Client: How does a small helical binder grip a site where greasy side chains lie among charged ones and exposed loops? My target is the hemin import ATP-binding protein HmuV, from Piscirickettsiaceae.

Target: MNRIQCRNLGFNVDKKQLLQDVTADFVGGQVNVILGQNGAGKSTLLKLLAKSLHSSSGSIQWQGQSLQAISLPQLALQRAVVEQQQAMQFDFSVRQLASLGLEIQFGSELLEAYQHSADFDGLLYEILRVCDLTDFAERSVLSLSGGEFKRAHLARALAQIWPVEQVQQESPDFSGKWLLLDEWNAALDMRHQQCFALLLREWCRQGLGVIMVLHDLPLAQQLADRVLLLKDGAVFAEGGAQNVLQQQTLEQGLQMQLQSVTQNGKAYFLPKF

Starting minibinder, 77 residues: GLKEQILRVVEEIKANPDQLEGARQAVLGLRHLALMAGNKRGVKMTEEFMDIVVDFFEEKISFDELSERAEELVREN

A model of the two together, with the target as the first chain:
């Protein structure tokens, strides 16, 4: 069973409770969306799931195994994370940044032997092409726009979890792999958001588990298979997207007024002014 | 230099102690640069530094221990 499971999860910083009693399931091969107001605990929860933070109480299971029992090197082979902000930046080319993802899958000795192979170069360029970065490969990441920078980190994250033993296959198998995204769509223009959203849906059909924090309600409505709605550090609603993404639930959980626009029999929610 | 960059990563971890992925990427980046420069001592030093960083994020060592071990690593190389 390909799941990440939280049970009674809590997290405190200096006695301030940021998360309390969070119980939720995230399902592999699906898009799992975390919603909530700023300060509701979304990014904190994502960091706990990634083992970037350690819970104060409760537990997390990764595919039936306690997260605490999985070493960070082992976990890095199963999941990649794109955080909302990148605090540490070095003067890498886009190519070098993406190759760091692959380097997690290889030790330094294997990388030294493999990095000049046609297979390594081919895989790296495929990942860059998917992120629309082939023309940027030699550009410094420090010179990128916010959208280009976000795409470069998406490429790095994909390289970390790409099934490298399947380099010759047109349809990679992402079973057992996870991508954790904190507002991946911020700073991206609508065309790149559309392209990446379609890729995420396809990779989920190929077994990829996706957990993402979003603020854009129509995007969440189009992408999500499952939703966790957080309010004040606690679960307000959890379950299938069609059950959670309802006007009254969203208005109460997000503490805002919404209006609906019906298109092709489906209601989409926008802020009411 | 590499030694200065290692100590800079320690300061960034201090400022952002929940940025595991950023820290890991930074250390891997330093290893990559050392490898491309043929700096075998630097490759070994960055691999040892990665172990220290992993120990910190796995809560096997405190932040003070992270800082002390990184400074010792730099001093001895």
């Amino acid at each position: 069973m390909n799941r990440i499971q939280c049970r009674n999860l809590g997290f405190n910083v200096d006695k301030k409770q940021l998360l309390q009693d969070v119980t939720a399931d995230f399902v592999g091969g699906q898009v799992n969306v975390i919603l909530g107001q700023n300060g509701a605990g979304k990014s904190t929860l994502l960091k706990l799931l990634a083992k970037s933070l350690h819970s104060s109480s409760g537990s997390i299971q990764w595919q039936g195994q306690s997260l605490q029992a999985i070493s960070l090197p082992q976990l890095a082979l199963q999941r990649a994370v794109v955080e909302q902000q990148q605090a540490m930046q070095f003067d890498f080319s886009v190519r070098q940044l993406a190759s760091l993802g692959l380097e997690i899958q290889f030790g330094s000795e294997l990388l030294e032997a493999y990095q000049h192979s046609a297979d390594f170069d081919g895989l790296l360029y495929e990942i860059l092409r998917v992120c629309d970065l082939t023309d940027f490969a030699e550009r410094s990441v420090l010179s990128l726009s916010g959208g280009e920078f976000k795409r470069a980190h998406l490429a790095r994250a994909l390289a970390q979890i790409w099934p490298v033993e399947q380099v010759q296959q047109e349809s990679p198998d992402f079973s057992g792999k996870w991508l954790l995204l904190d507002e991946w769509n911020a700073a991206l223009d609508m065309r790149h958001q559309q392209c990446f959203a379609l890729l995420l849906r396809e990779w989920c059909r190929q077994g990829l588990g996706v957990i993402m924090v979003l603020h854009d309600l129509p995007l969440a409505q189009q992408l999500a298979d499952r939703v966790l709605l957080l309010k004040d550090g606690a679960v307000f609603a959890e379950g299938g997207a069609q059950n959670v993404l309802q006007q009254q639930t969203l208005e109460q959980g997000l503490q805002m007024q919404l209006q609906s626009v019906t298109q092709n029999g489906k209601a989409y929610f926008l802020p009411k002014f | 230099g590499l030694k200065e960059q290692i100590l800079r990563v320690v300061e960034e971890i201090k400022a952002n102690p929940d940025q595991l992925e950023g820290a890991r990427q930074a250390v891997l980046g330093l290893r990559h640069l050392a490898l491309m420069a043929g700096n075998k001592r630097g490759v070994k030093m960055t691999e040892e530094f990665m172990d220290i960083v992993v120990d910190f994020f796995e809560e096997k060592i405190s932040f003070d221990e992270l800082s002390e071990r990184a400074e010792e690593l730099v001093r001895e190389n």

Consultant: It has to cover nonpolar surface without leaving buried polar groups unpaired. The structures and outcomes here are all computed predictions, with no binding measurements behind them.

Client: What does R31→V do, in the binder's second helix?

Consultant: It is predicted to impair binding greatly. Arginine rests against target S108, while the valine candidate cannot be placed reliably. Short, branched valine may lack the reach, and it suits helices less well. The starting sequence remains the working design.

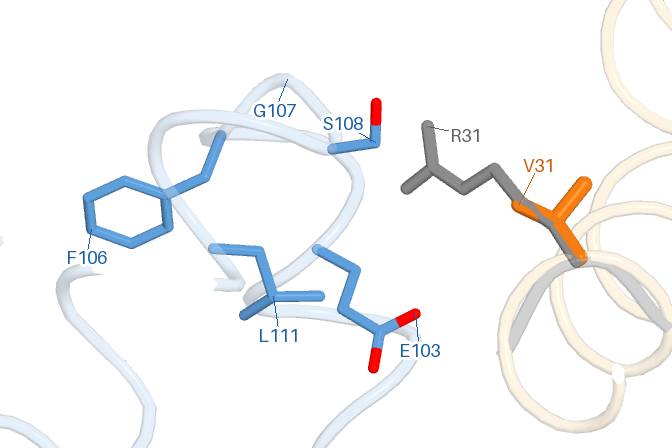
R31→V laid onto the earlier pose, near target E103, S108 and L111, with the old side chain gray, the new one orange and target residues blue. Dashes in these pictures mark polar contacts in a single prediction; the discussion ignores those that don't recur across predictions.

Client: And L28→F, in the same helix?

Consultant: This too is predicted to impair binding, so leucine stays. It lies against target I104, and with phenylalanine no dependable arrangement emerges. The ring may be too bulky here.

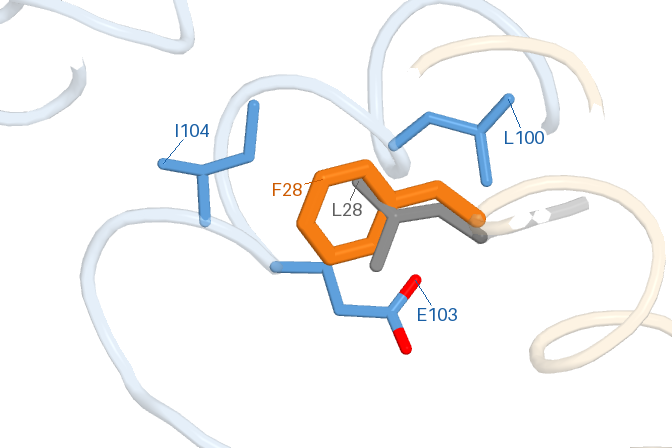
L28→F beside target L100, E103 and I104.

Client: What about L33→K, further along?

Consultant: A large improvement in binding is predicted, and K33 enters the working design. Leucine only grazes target F92, and lysine only grazes target F90, so the contacts don't explain the gain.

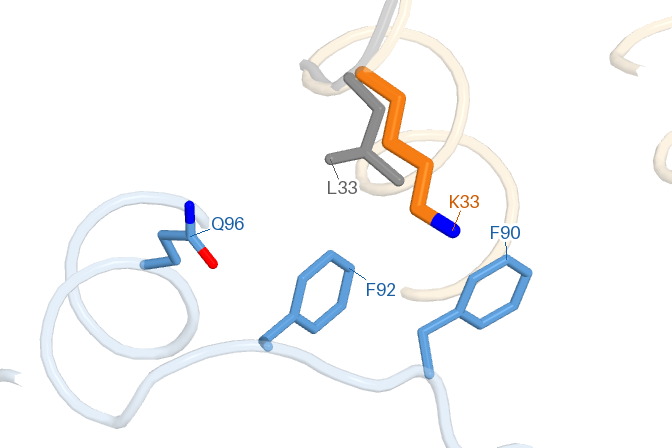
L33→K with target F90, F92 and Q96.

Client: How does R31→K/E47→D fare, spanning the second and third helices?

Consultant: Predicted binding is about the same, and neither mutation is kept. Lysine hydrogen-bonds to target S108, while the shorter aspartate loses glutamate's bond to that serine. Binder A26 and L28 also lose contact with target F90 and I104, respectively. Gains and losses may cancel.

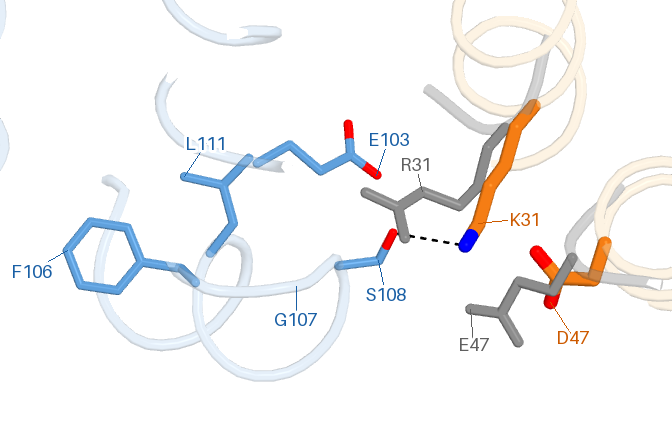
R31→K/E47→D near target G107, S108 and L111.

Client: And E12→D, in the first helix?

Consultant: It leaves predicted binding essentially unchanged, so E12 stays. Either acid leans on target M88, which suggests that this contact tolerates a shorter side chain.

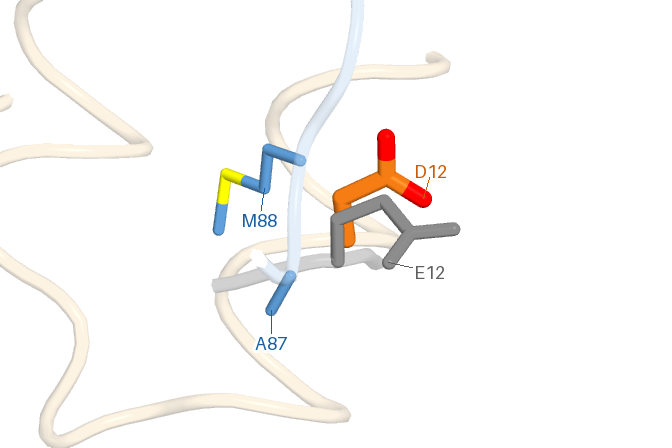
E12→D beside target A87 and M88.

Client: What happens with Q25→F, in the second helix?

Consultant: This candidate is predicted to improve binding and becomes the working design. Glutamine lies against target R156; phenylalanine keeps that contact and adds target L100 and G101. A nonpolar side chain plausibly suits this patch, since even arginine has a hydrocarbon stem. Binder R31 also gains hydrogen bonds to the target backbone at E103 and F106.

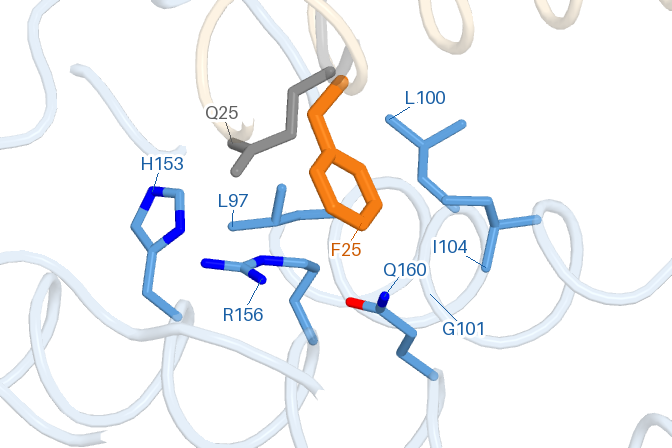
Q25→F among target L100, G101, I104 and R156.

Client: What about L20→Y, near the start of that helix?

Consultant: Here it is predicted to impair binding, and it isn't adopted. Leucine touches target S52 and L72, but tyrosine keeps only L72. Binder E58 gains contact with target S71, while binder R31 loses its bond to target F106. The larger ring may fit poorly in this arrangement.

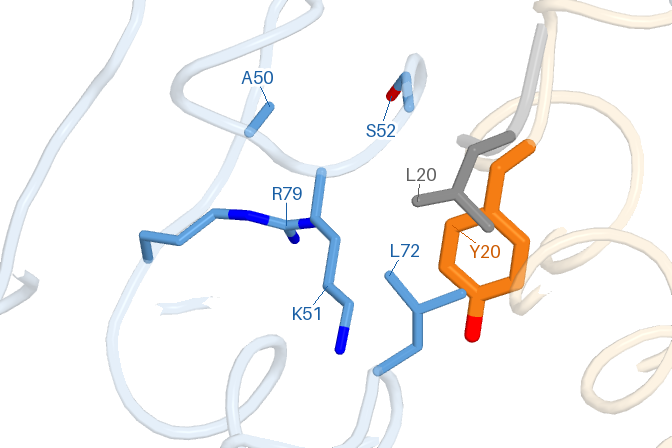
L20→Y near target S52, L72 and R79.

Client: And E47→M?

Consultant: The prediction is impaired binding, so E47 remains. Glutamate hydrogen-bonds to both the side chain and backbone of target S108, whereas methionine finds no lasting partner. Binder R31 rearranges its polar contacts, and binder N16 and A23 let go of target A87 and M88. Aspartate also loses S108 yet is tolerated alongside K31, so negative charge may matter, or that lysine may compensate.

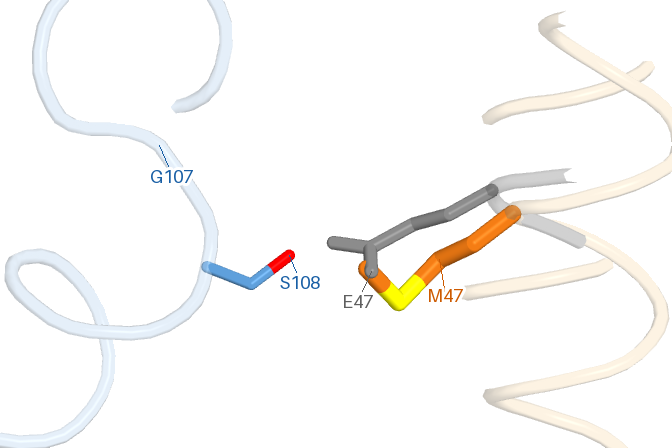
E47→M beside target G107 and S108.

Client: What does F25→L do?

Consultant: Little change in binding is predicted, and the working design keeps F25. Leucine retains target R156 but not L100 or G101. The advantage over glutamine may therefore come from nonpolar character more than from those extra contacts.

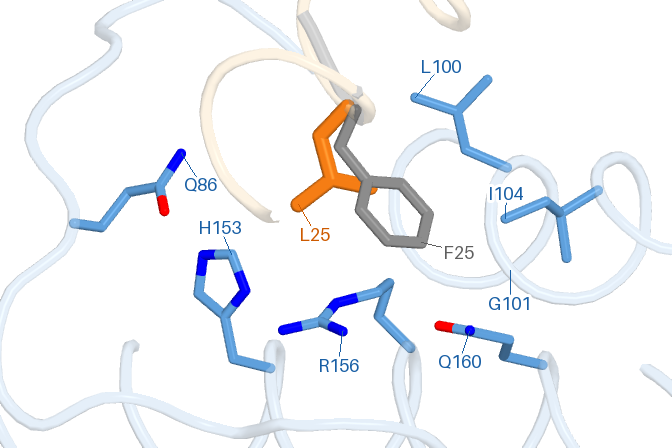
F25→L among target L100, G101 and R156.

Client: And F57→L, in the third helix?

Consultant: That is predicted to impair binding, so F57 stays. Its backbone hydrogen-bonds to target H54, while leucine merely brushes target H54 and L72. Leucine has the same backbone, so the ring probably helps position the helix. Elsewhere, binder Q19 gains a bond to target A87, but binder A23 loses target M88, and binder R24 approaches the like-charged target R79.

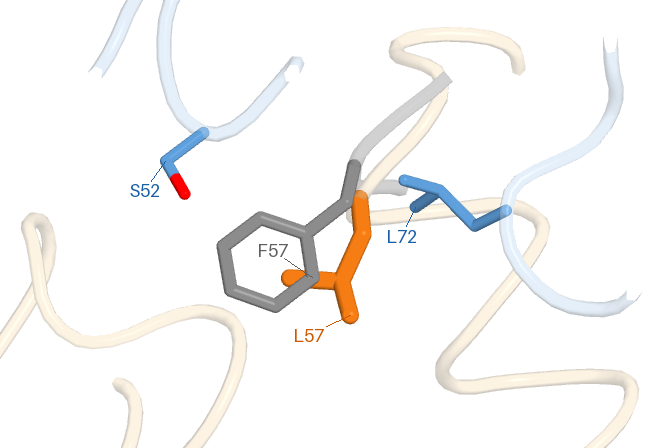
F57→L near target S52 and L72.

Client: How about R24→M, in the second helix?

Consultant: Binding is predicted to improve, and M24 is carried forward. Arginine's hydrogen bond to the backbone of target L72 gives way to light contact with target A76 and I104, and binder K40 gains a salt bridge to target E112. Removing a positive charge near nonpolar residues and target R79 may be worth more than the lost bond.

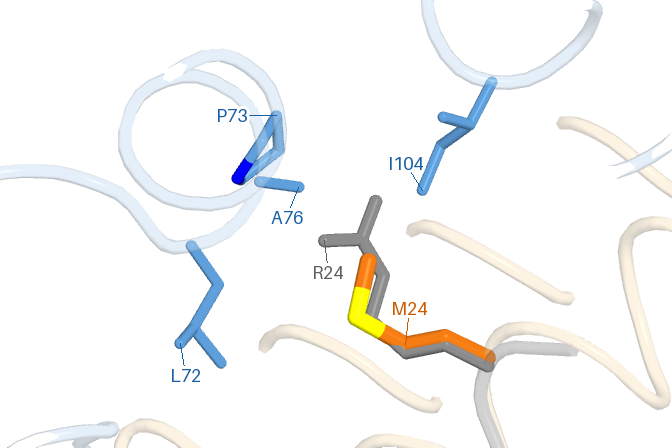
R24→M with target L72, P73, A76 and I104.

Client: What does L20→Y/E48→K give?

Consultant: The pair is predicted to improve binding, and both join the working design. The binder shifts, and tyrosine gives up leucine's contact with target S52 to lie across L72, P73, A76 and I104. Binder D18 loses its salt bridge to target K47 but hydrogen-bonds to target H54, and binder E21 bonds to target Q160. Position 48, in the third helix, has no stable target contact before or after. Given tyrosine's earlier setback, M24 may make room for it, but K48 could also contribute.

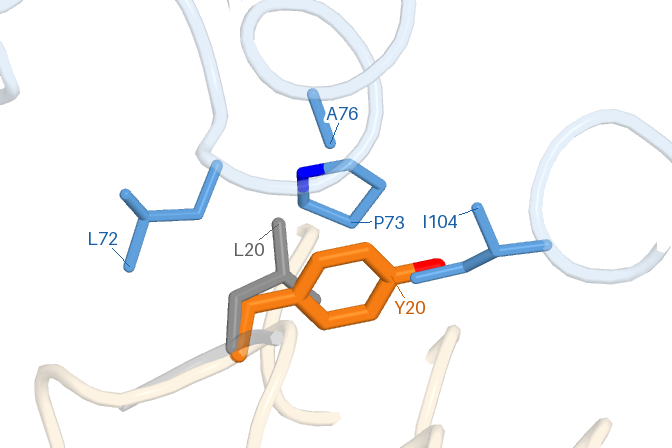
L20→Y with the old binder laid onto the new pose, near target L72, P73, A76 and I104.

Client: And F25→W/E58→D?

Consultant: This is predicted to impair binding severely, so neither is kept. Tryptophan retains target L100 and R156 but exchanges I104 for G101 and Q160. In the third helix, aspartate trades glutamate's contact with target P73 for L72 and a salt bridge to K51. The binder moves, its D18 losing target S52 and H54, and its Y20 losing target P73. Either mutation could drive that shift.

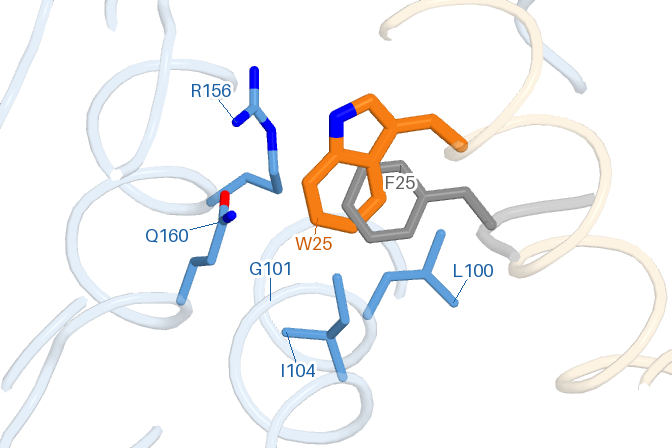
F25→W among target L100, G101, I104, R156 and Q160.

Client: What about F25→I/L28→I?

Consultant: Predicted binding is greatly impaired, and the working design stands. Both positions keep target L100 but lose I104, and position 25 also loses target R156. Binder Y20 and M24 come away from I104 too. Isoleucine branches close to the backbone, which may disturb the fit of this helix face, though the two effects can't be separated.

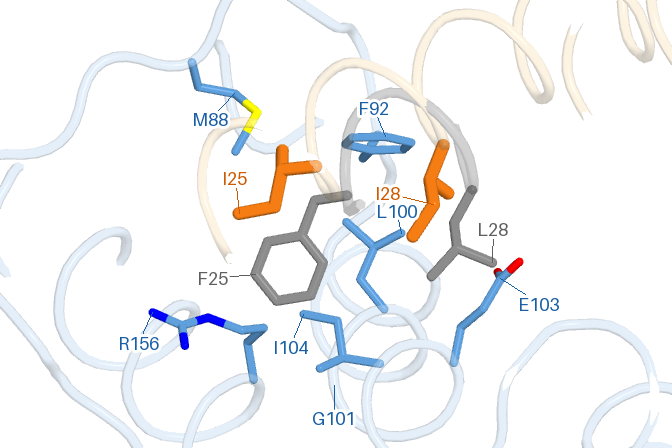
F25→I/L28→I near target L100, E103, I104 and R156.

Client: Which design comes out best overall?

Consultant: The one carrying L20→Y/R24→M/Q25→F/L33→K/E48→K. It is predicted to bind far better than the start, with a confidently modelled interface.

Its sequence: GLKEQILRVVEEIKANPDQYEGAMFAVLGLRHKALMAGNKRGVKMTEKFMDIVVDFFEEKISFDELSERAEELVREN

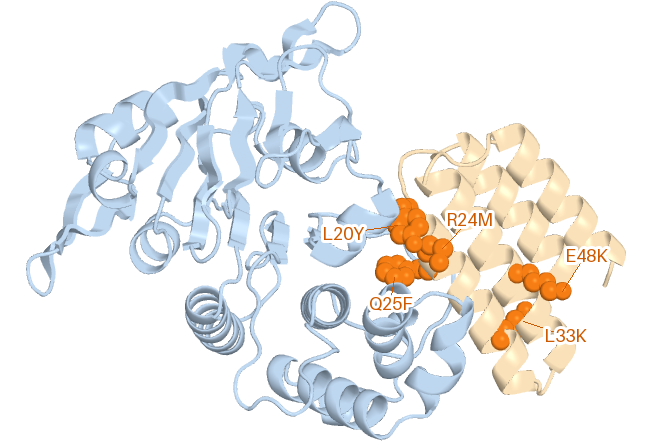
The whole final complex, with the target pale blue, the binder pale orange and side chains that differ from the start as orange spheres.

Client: So what does this target want from a binder?

Consultant: The predictions favor a largely nonpolar face on the second helix, with binder Y20, M24, F25 and L28 gathered around target I104. Position 24 prefers methionine to arginine, position 25 takes phenylalanine or, in an earlier setting, leucine, and tyrosine at 20 is favored only alongside M24 and K48. Binder F57 covers target L72 and P73.

Polar groups surround that face: binder D18 pairs with target H54, E21 with target R79 and Q160, and H32 with target E103. The predictions also favor a long basic residue at binder position 31, an acid at 47 near target S108 and, for unclear reasons, lysine at 33. They argue against V31, F28, M47 and L57 in the binder, and against the pairs W25/D58 and I25/I28.